Substitutions in a minibinder against a Streptomyces LamG domain-containing protein

The target is a LamG domain-containing protein from an unclassified Streptomyces, possibly a single domain of it.

Target sequence: MANEPPDEPASNASATAAAPGPPVVPGPTRWTGLGGLDPAEPWTVSGWVRTTGRTSDQVLLGSKVGALKLQQWGTGKVGFTLYGAADHSFDYTLPLNQWVQLTWVTEPGRTTLYANGERVGTVDASIPLPLRSIGTEKAGLRGDLDEVTTWDEALSPEQVQADYAHDDR

Starting binder sequence: DKGNILLSKDKVVAVLEVLERRMHGYDEVKENLKNVRKEVAALSKDSLTFAEYKKIASKYPKAEAFNEAVKDEALQ

Computed backbone of the complex, before any changes:
């Protein structure tokens, strides 16, 4: 095969014809109820991000209760926070100037991070989904964000990979 | 200062119930939120100011971090 499309990263979606089909990824969920505290447990959030600088703290999604972090205070790693109680970090530092899909998958008391569809790790903690803002005044995003998606369920590892393969930048 | 903002008691209680339910693995936070909810529910009036809410919450340091969240959600 002589020509690969120049803007298509390696994608498994079209290459799965000989194997069982990819898992069905549920459609995104619109949150209802008591505002940004969301009614659902478990939940999943994914977003495509490209950070262009480092600061002391960068928030992807925030509320007055907690935040999903691109750059956690103190560690500089991807994580999440319950304000007034705990700052959590995964063993993953977001590279600069590269589009990465981050996905947080939660169950009560447990959060798993994926980067570009691959599992990074699990923290035995969770927070209410923080749907009030992208970034915060004091911990704003240095970079670009695209296609933030939420689900009112914990996606399986296979669903996370399928979502990544479908939405690859 | 937003201490004179008026909050519905029932909405405050509902928000605290949601927060309490969501605090998995943070037992002291859950207990503090529960205590605030019980004191608010025991008020003999249908509303309270945010200043009154904060006075109740100040007894429970692990719930106090959520005062602004409770105010914002109760105003929805």
């Amino acid at each position: 095969m002589a020509n690969e499309p120049p803007d298509e990263p390696a994608s498994n979606a079209s290459a799965t014809a000989a194997a069982p089909g990819p898992p069905v990824v549920p459609g995104p969920t619109r949150w209802t109820g008591l505002g940004g505290l969301d009614p659902a447990e478990p939940w999943t959030v994914s977003g495509w991000v490209r950070t262009t600088g480092r600061t002391s703290d960068q928030v992807l999604l925030g509320s007055k209760v907690g935040a999903l972090k691109l750059q956690q205070w103190g560690t500089g790693k991807v994580g999440f926070t319950l304000y007034g109680a705990a700052d959590h970090s995964f063993d993953y530092t977001l590279p600069l100037n590269q589009w990465v899909q981050l996905t947080w998958v939660t169950e009560p008391g447990r959060t798993t991070l994926y980067a570009n569809g691959e599992r990074v790790g699990t923290v035995d903690a969770s927070i209410p989904l923080p749907l009030r803002s992208i970034g915060t005044e004091k911990a704003g995003l240095r970079g670009d964000l695209d296609e933030v998606t939420t689900w009112d369920e914990a996606l399986s590892p296979e669903q996370v990979q399928a979502d990544y393969a479908h939405d690859d930048r | 200062d937003k201490g004179n903002i008026l909050l519905s008691k029932d909405k405050v209680v509902a928000v605290l119930e949601v927060l309490e339910r969501r605090m998995h693995g943070y037992d002291e936070v859950k207990e503090n939120l529960k205590n605030v909810r019980k004191e608010v529910a025991a008020l003999s009036k249908d509303s309270l100011t945010f200043a009154e809410y904060k006075k109740i919450a100040s007894k429970y340091p692990k719930a106090e971090a959520f005062n602004e969240a409770v105010k914002d959600e109760a105003l929805q």

All structures and binding outcomes described here are predictions made by computer, not measurements.

1. The first candidate changes E to V at binder position 73 and is predicted to bind more weakly. In the starting design, E73 of helix 4 forms a salt bridge with the target's R132. Valine is short and uncharged and cannot make that pairing, which may explain the loss, although the candidate's placement on the target is uncertain. The starting sequence remains the working design.

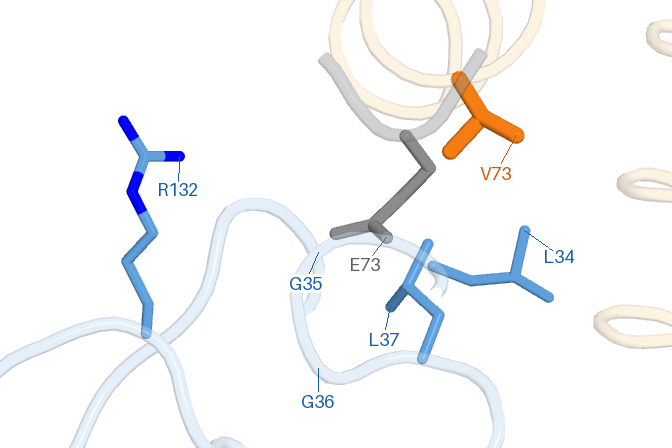
E to V at position 73 beside target L34, G35, G36, L37 and R132, with the old side chain in gray, the new one in orange and target residues in blue. Here and below, any dashes link polar atoms that lie close in one sampled model; only those that persist from model to model count as bonds in the text.

2. Four substitutions come together: V to A at position 18, R to L at 22, Y to D at 26 and V to L at 36. The calculation strongly disfavors them, and they are dropped. R22, in helix 1, forms salt bridges with target D38 and E41, which leucine cannot supply. The loop residue Y26 rests against target L82 and A125 and hydrogen-bonds to H88 and the S126 backbone. V18 only grazes the target, and V36 has no lasting contact. With no reliable binding arrangement, the cause cannot be narrowed down.

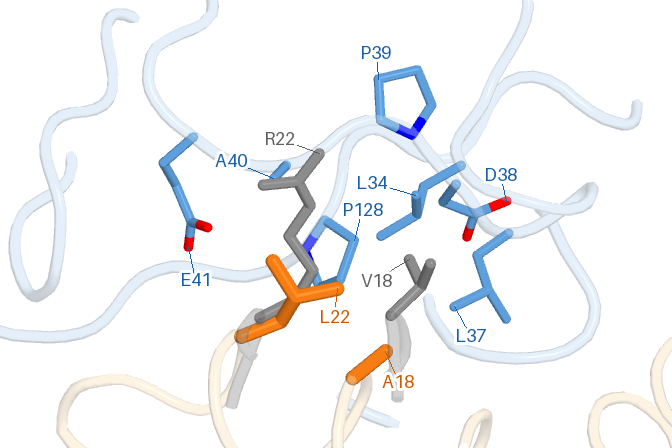
R to L at position 22 and V to A at 18, with target L37, D38, P39, E41 and P128.

3. Changing R to F at position 21 and E to K at 73 is expected to hurt considerably. R21, in helix 1, only brushes target E41, whereas lysine at 73 puts a positive charge where glutamate pairs with target R132. Repulsion is plausible, but the candidate cannot be placed reliably and the phenylalanine may contribute. Neither change is kept.

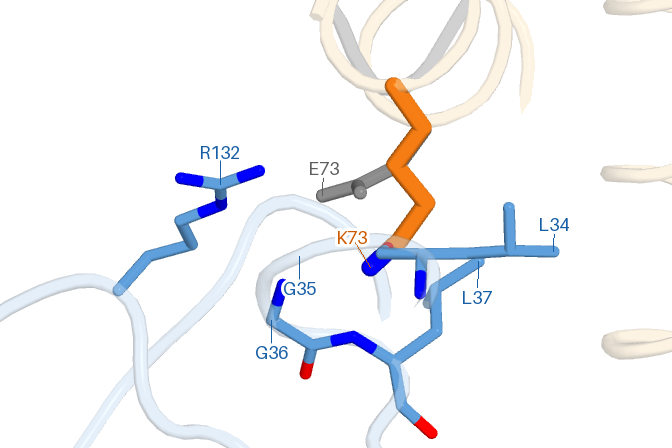
E to K at position 73, overlaid on the earlier design's pose, with target G36, L37 and R132.

4. With V to D at position 18, the binder is predicted to bind more tightly. Valine here in helix 1 lightly touches target L37 and D38, and aspartate merely skims L37. Nearby, binder R21 gains a salt bridge with target E41, while R22 loses its bridge to D38. The benefit may therefore come from rearranged neighbors, since the new side chain's own contacts do not explain it. This candidate becomes the working design.

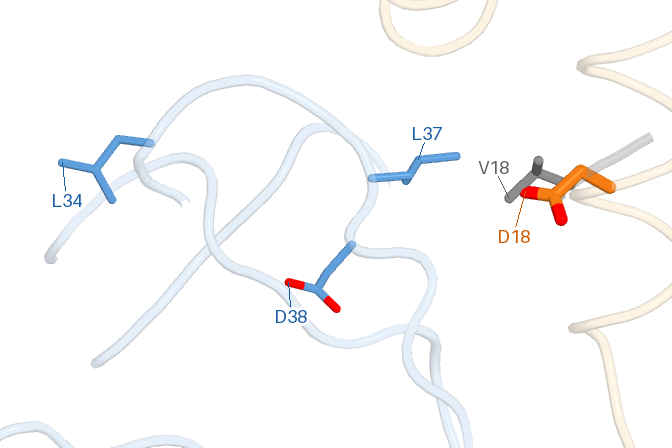
V to D at position 18, with target L34, L37 and D38.

5. The pairing of R to S at position 22 with E to L at 73 is computed to be very unfavorable. In the working design, R22 hydrogen-bonds to the backbone of target D38 and P39, and E73 lies against target G36 and L37, bonding to the L37 backbone. Serine has far less reach than arginine, and leucine has no polar group, so both anchors may be lost. The resulting complex is uncertain, and the pair is discarded.

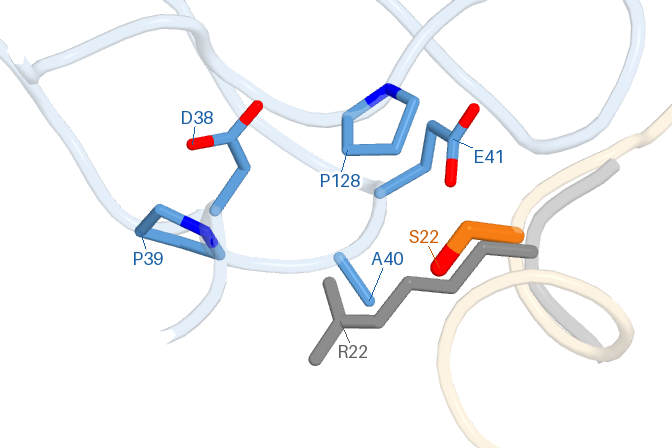
R to S at position 22, with target D38, P39, A40, E41 and P128.

6. Taken alone, E to L at position 73 is predicted to weaken binding. Leucine still covers target G36 and L37 but gives up the backbone hydrogen bond. Elsewhere, binder D18 and R22 settle against target L37 and Y26 against S126, while R22 leaves P39 and both R21 and H24 lose their polar bonds to target E41. The added packing apparently fails to repay these losses, and the working design stands.

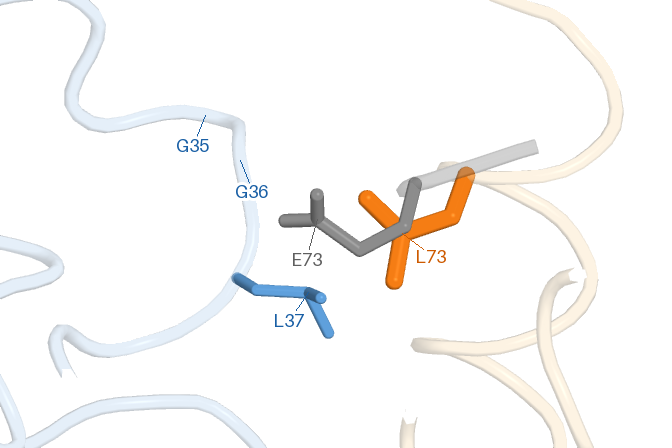
E to L at position 73, with target G35, G36 and L37.

7. This candidate carries L to F at position 19, R to M at 22, H to K at 24 and D to A at 72. It is predicted to bind much more weakly and is set aside. L19 of helix 1 sits against target L37, the loop residue H24 hydrogen-bonds to target E41, and D72 of helix 4 forms salt bridges with target K64 and R132. Alanine cannot keep those bridges, nor methionine the backbone bonds of R22. No dependable complex emerges to show which change matters most.

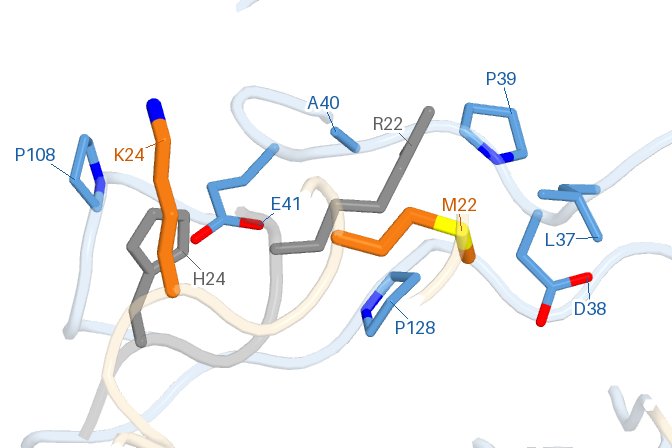
R to M at position 22 and H to K at 24, with target D38, P39, E41, P108 and P128.

8. Substituting H to A at position 24 and E to D at 68 is heavily disfavored by the calculation. Histidine bonds to target E41 and leans on P108, whereas alanine makes only faint contact with P108 and G109. In helix 4, D68 actually lies more fully against target K64 than glutamate does. Binder R21 also loses its bridge to E41, and R22 shifts from target P39 to L37. The missing histidine is the likelier cause, though it is not tested alone. Both changes are dropped.

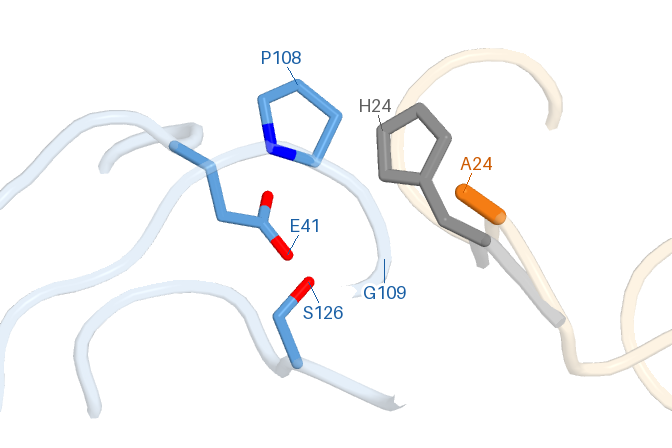
H to A at position 24, with target E41, P108, G109 and S126.

9. Together, R to K at position 22, H to L at 24, A to L at 65 and E to Q at 73 are expected to hurt a great deal. Lysine retains arginine's charge but offers fewer hydrogen-bonding options, and leucine at 24 cannot bond to target E41. A65, in helix 4, just reaches target K64, Y83 and G84, where a larger residue might crowd. Glutamine removes the charge at 73. The binder's position is left in doubt, and the working design is unchanged.

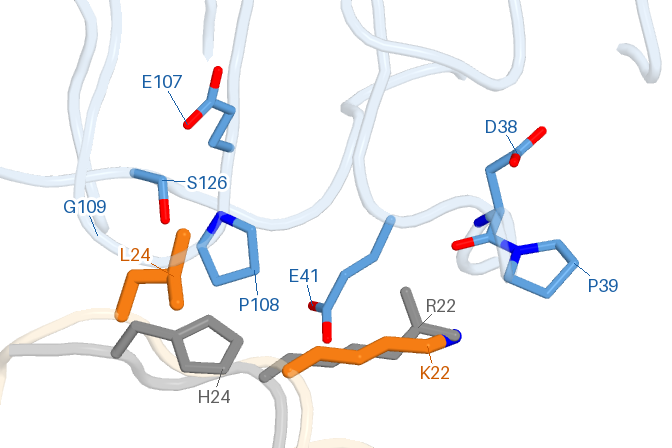
R to K at position 22 and H to L at 24, overlaid on the earlier design's pose, with target D38, P39, E41 and P108.

10. Combining R to S at position 22 with F to L at 66 is computed to be favorable. Serine gives up arginine's backbone bonds and only grazes target E41 and P128. In helix 4, leucine keeps phenylalanine's contact with target V65 but not with L82. Binder D18 moves against target L37, and R21 loses its bridge to E41. These mostly reduced contacts do not explain the gain, and neither substitution can take sole credit. Since S22 also appears in candidate 5, its effect may depend on its partners. Both changes enter the working design.

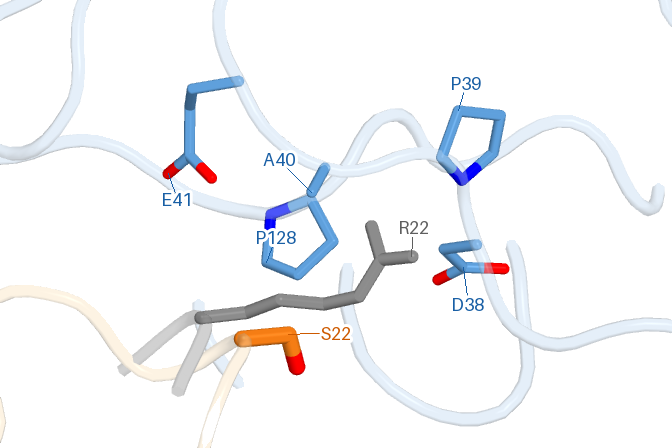
R to S at position 22, with target D38, P39, A40, E41 and P128.

11. With D to P at position 18 and L to I at 19, predicted binding is far weaker. Both original residues lie against target L37. Proline lacks the backbone hydrogen that a helix needs, and isoleucine branches closer to the backbone than leucine, so either could disturb this part of helix 1. The model offers no trustworthy arrangement to confirm that, and D18 and L19 stay.

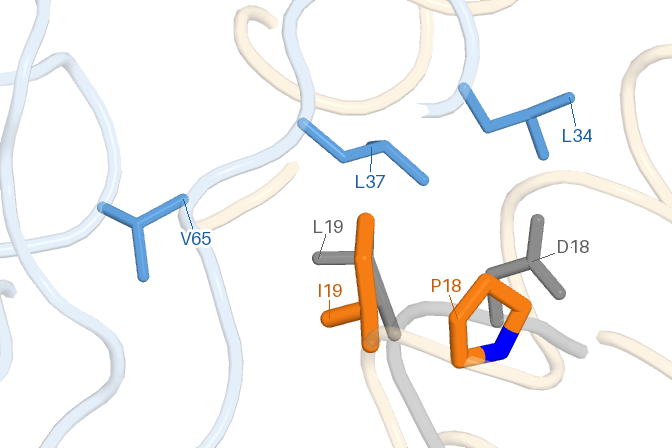
L to I at position 19 and D to P at 18, with target L34, L37 and V65.

12. The substitutions H to A at position 24, Y to D at 26, A to P at 65 and A to V at 74 are strongly disfavored by the calculation. They remove both the histidine that bonds to target E41 and the tyrosine that links target L82, H88 and S126. Proline may also distort helix 4, while A74 has no regular contact to lose. The candidate finds no clear position on the target and is not retained.

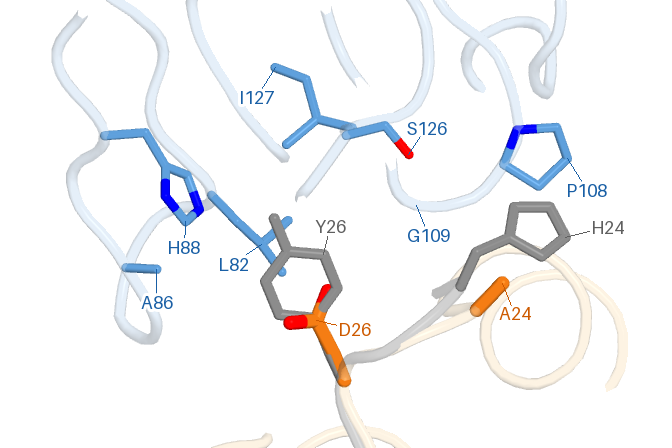
Y to D at position 26 and H to A at 24, overlaid on the earlier design's pose, with target L82, H88, P108 and S126.

13. Changing H to L at position 24, Y to S at 26, A to K at 65 and A to F at 69 is computed to be highly unfavorable. Serine has a hydroxyl but lacks the ring with which tyrosine covers target L82. Both alanines lie near target K64, where lysine could be repelled and phenylalanine could crowd. These remain inferences, because the complex is poorly defined. The working design carries on unaltered.

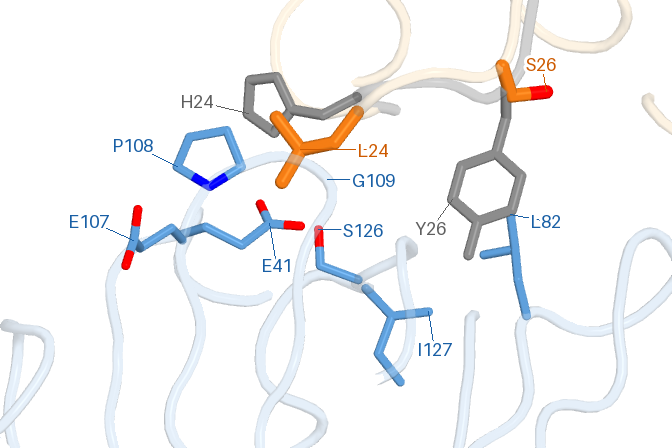
H to L at position 24 and Y to S at 26, overlaid on the earlier design's pose, with target E41, L82, P108 and S126.

14. E to L at position 73, now made alongside S22 and L66, is predicted to bind much more weakly. In this working design, E73 touches target G36 and L37 and forms a salt bridge with R132. Losing that bridge may matter more here than losing the backbone bond does in candidate 6, although the new arrangement is uncertain. Glutamate is kept.

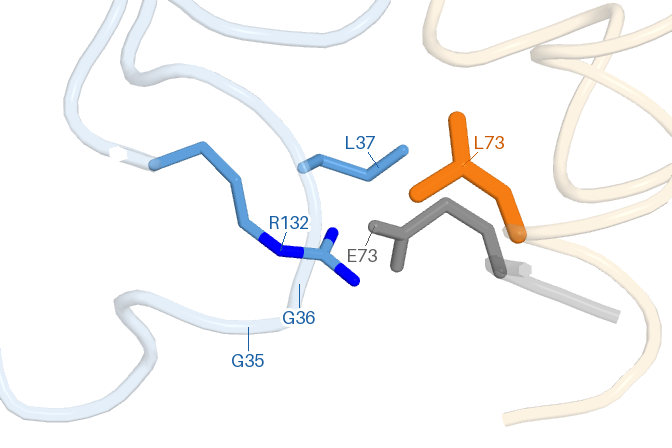
E to L at position 73, with target G35, G36, L37 and R132.

15. The single substitution L to V at position 19 is expected to hurt substantially. Leucine makes a nonpolar contact with target L37. Valine is shorter and less suited to a helix, and it shares its early branching with the isoleucine of candidate 11. Shape thus seems to matter beyond hydrophobicity, though no firm placement supports this reading. L19 remains.

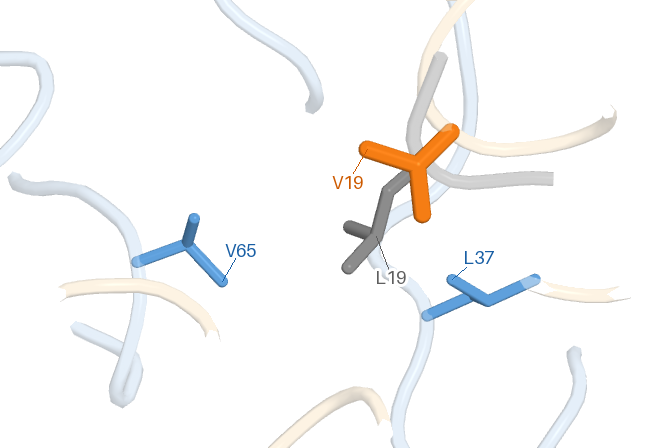
L to V at position 19, with target L37 and V65.

16. Changing K to L at position 62 is sharply disfavored by the calculation. This helix 4 lysine makes only slight contact with target G84 and A85, and the leucine candidate cannot be positioned reliably. So small a contact does not account for so large an effect. Lysine stays in the working design.

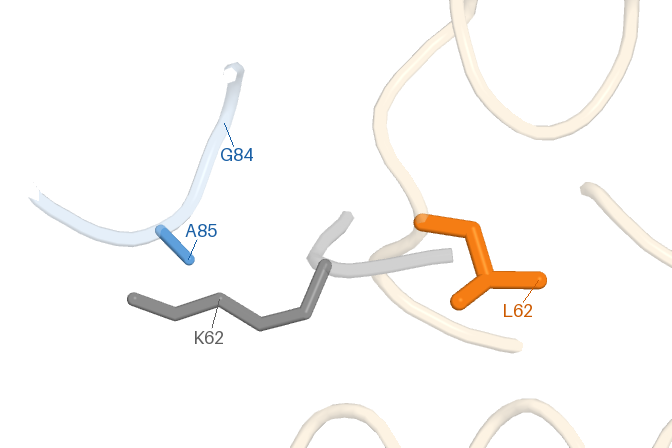
K to L at position 62, with target G84 and A85.

17. This candidate combines G to D at position 3, V to S at 15, K to I at 71 and E to L at 73, and it is predicted to bind more tightly. L73 keeps the contact with target G36 and L37 but loses the bridge to R132. S15 gives up valine's faint touch on L37, and positions 3 and 71 make no consistent contact before or after. Binder K2 even approaches the like-charged target K64. The contacts leave the gain unexplained, but comparison with candidate 14 suggests that one or more of the other three changes offset leucine's cost. All four are carried forward.

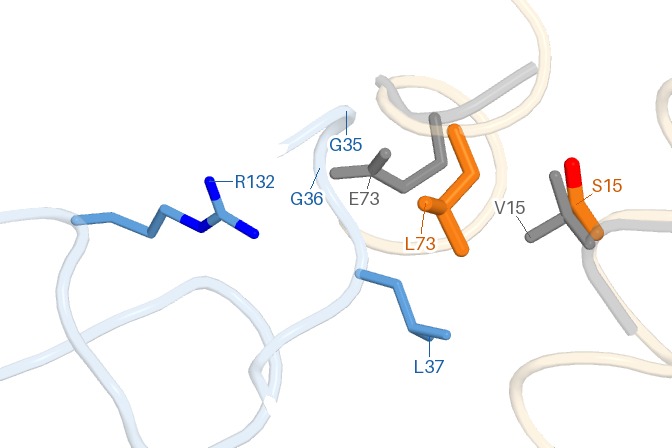
E to L at position 73 and V to S at 15, with target G35, G36, L37 and R132.

18. With S to Y at position 22, H to L at 24, Y to F at 26 and A to F at 69, binding is predicted to be much weaker. Phenylalanine at 26 keeps the ring but lacks the hydroxyl for bonding to target H88 and S126, and leucine at 24 cannot bond to E41. Positions 22 and 69 gain bulk near target P128 and K64, respectively. The complex is too uncertain to separate these effects, and the changes are dropped.

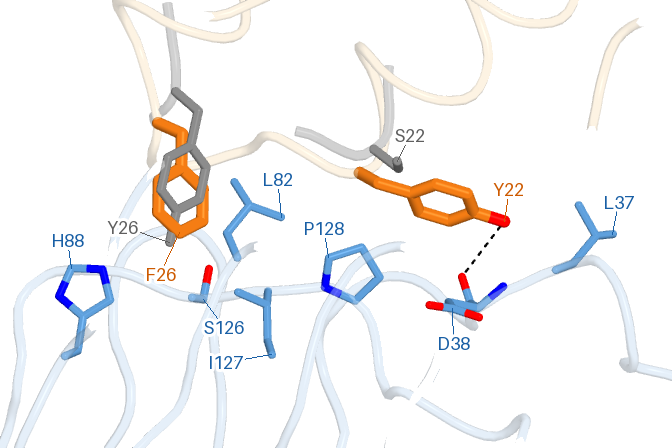
Y to F at position 26 and S to Y at 22, with target L37, D38, L82, H88, S126 and P128.

The best design overall is candidate 17, which carries D3, S15, D18, S22, L66, I71 and L73. It is predicted to bind far more tightly than the starting design, and its interface is modelled with confidence.

Final binder sequence: DKDNILLSKDKVVASLEDLERSMHGYDEVKENLKNVRKEVAALSKDSLTFAEYKKIASKYPKAEALNEAVIDLALQ

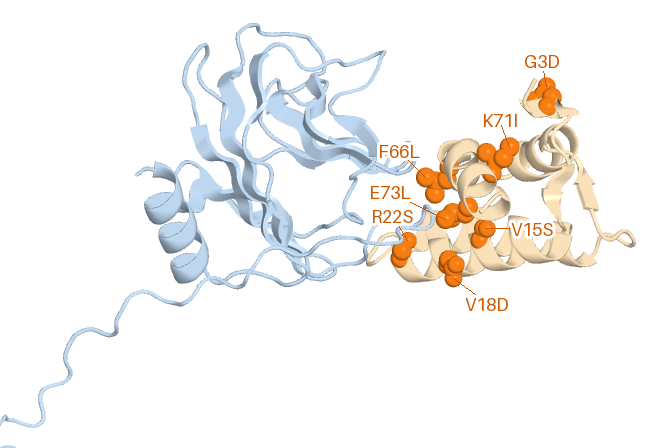
The whole final complex, with the target in pale blue, the binder in pale orange and side chains that differ from the start as orange spheres.

The predictions favor a binder loop that combines rings with hydrogen bonds. H24 bonds to target E41 and rests on P108, Y26 covers target L82 and bonds to H88 and the S126 backbone, and M23 adds nonpolar contact with L82. Every candidate replacing H24 or Y26 is strongly disfavored, although each carries other changes too.

Along the helices, the calculation favors aspartate over valine at 18 and leucine over valine at 19, both near target L37. In helix 4, K62 meets target A85, L66 meets V65, and the acidic E68 and small A69 face K64. Position 73 lies against target G36 and L37, with binder Q76 reaching G35. Glutamate is favored at 73 in every single-substitution comparison, and leucine is favored only in combination. Likewise, the small S22 is favored together with L66, but not in candidate 5.

The predictions argue against shortening L19, replacing K62 with leucine or removing the charge at 73 in isolation. Less certainly, they argue against proline in the helices, bulky residues at 65 and 69, and loss of the hydrogen-bonding groups at 24 and 26.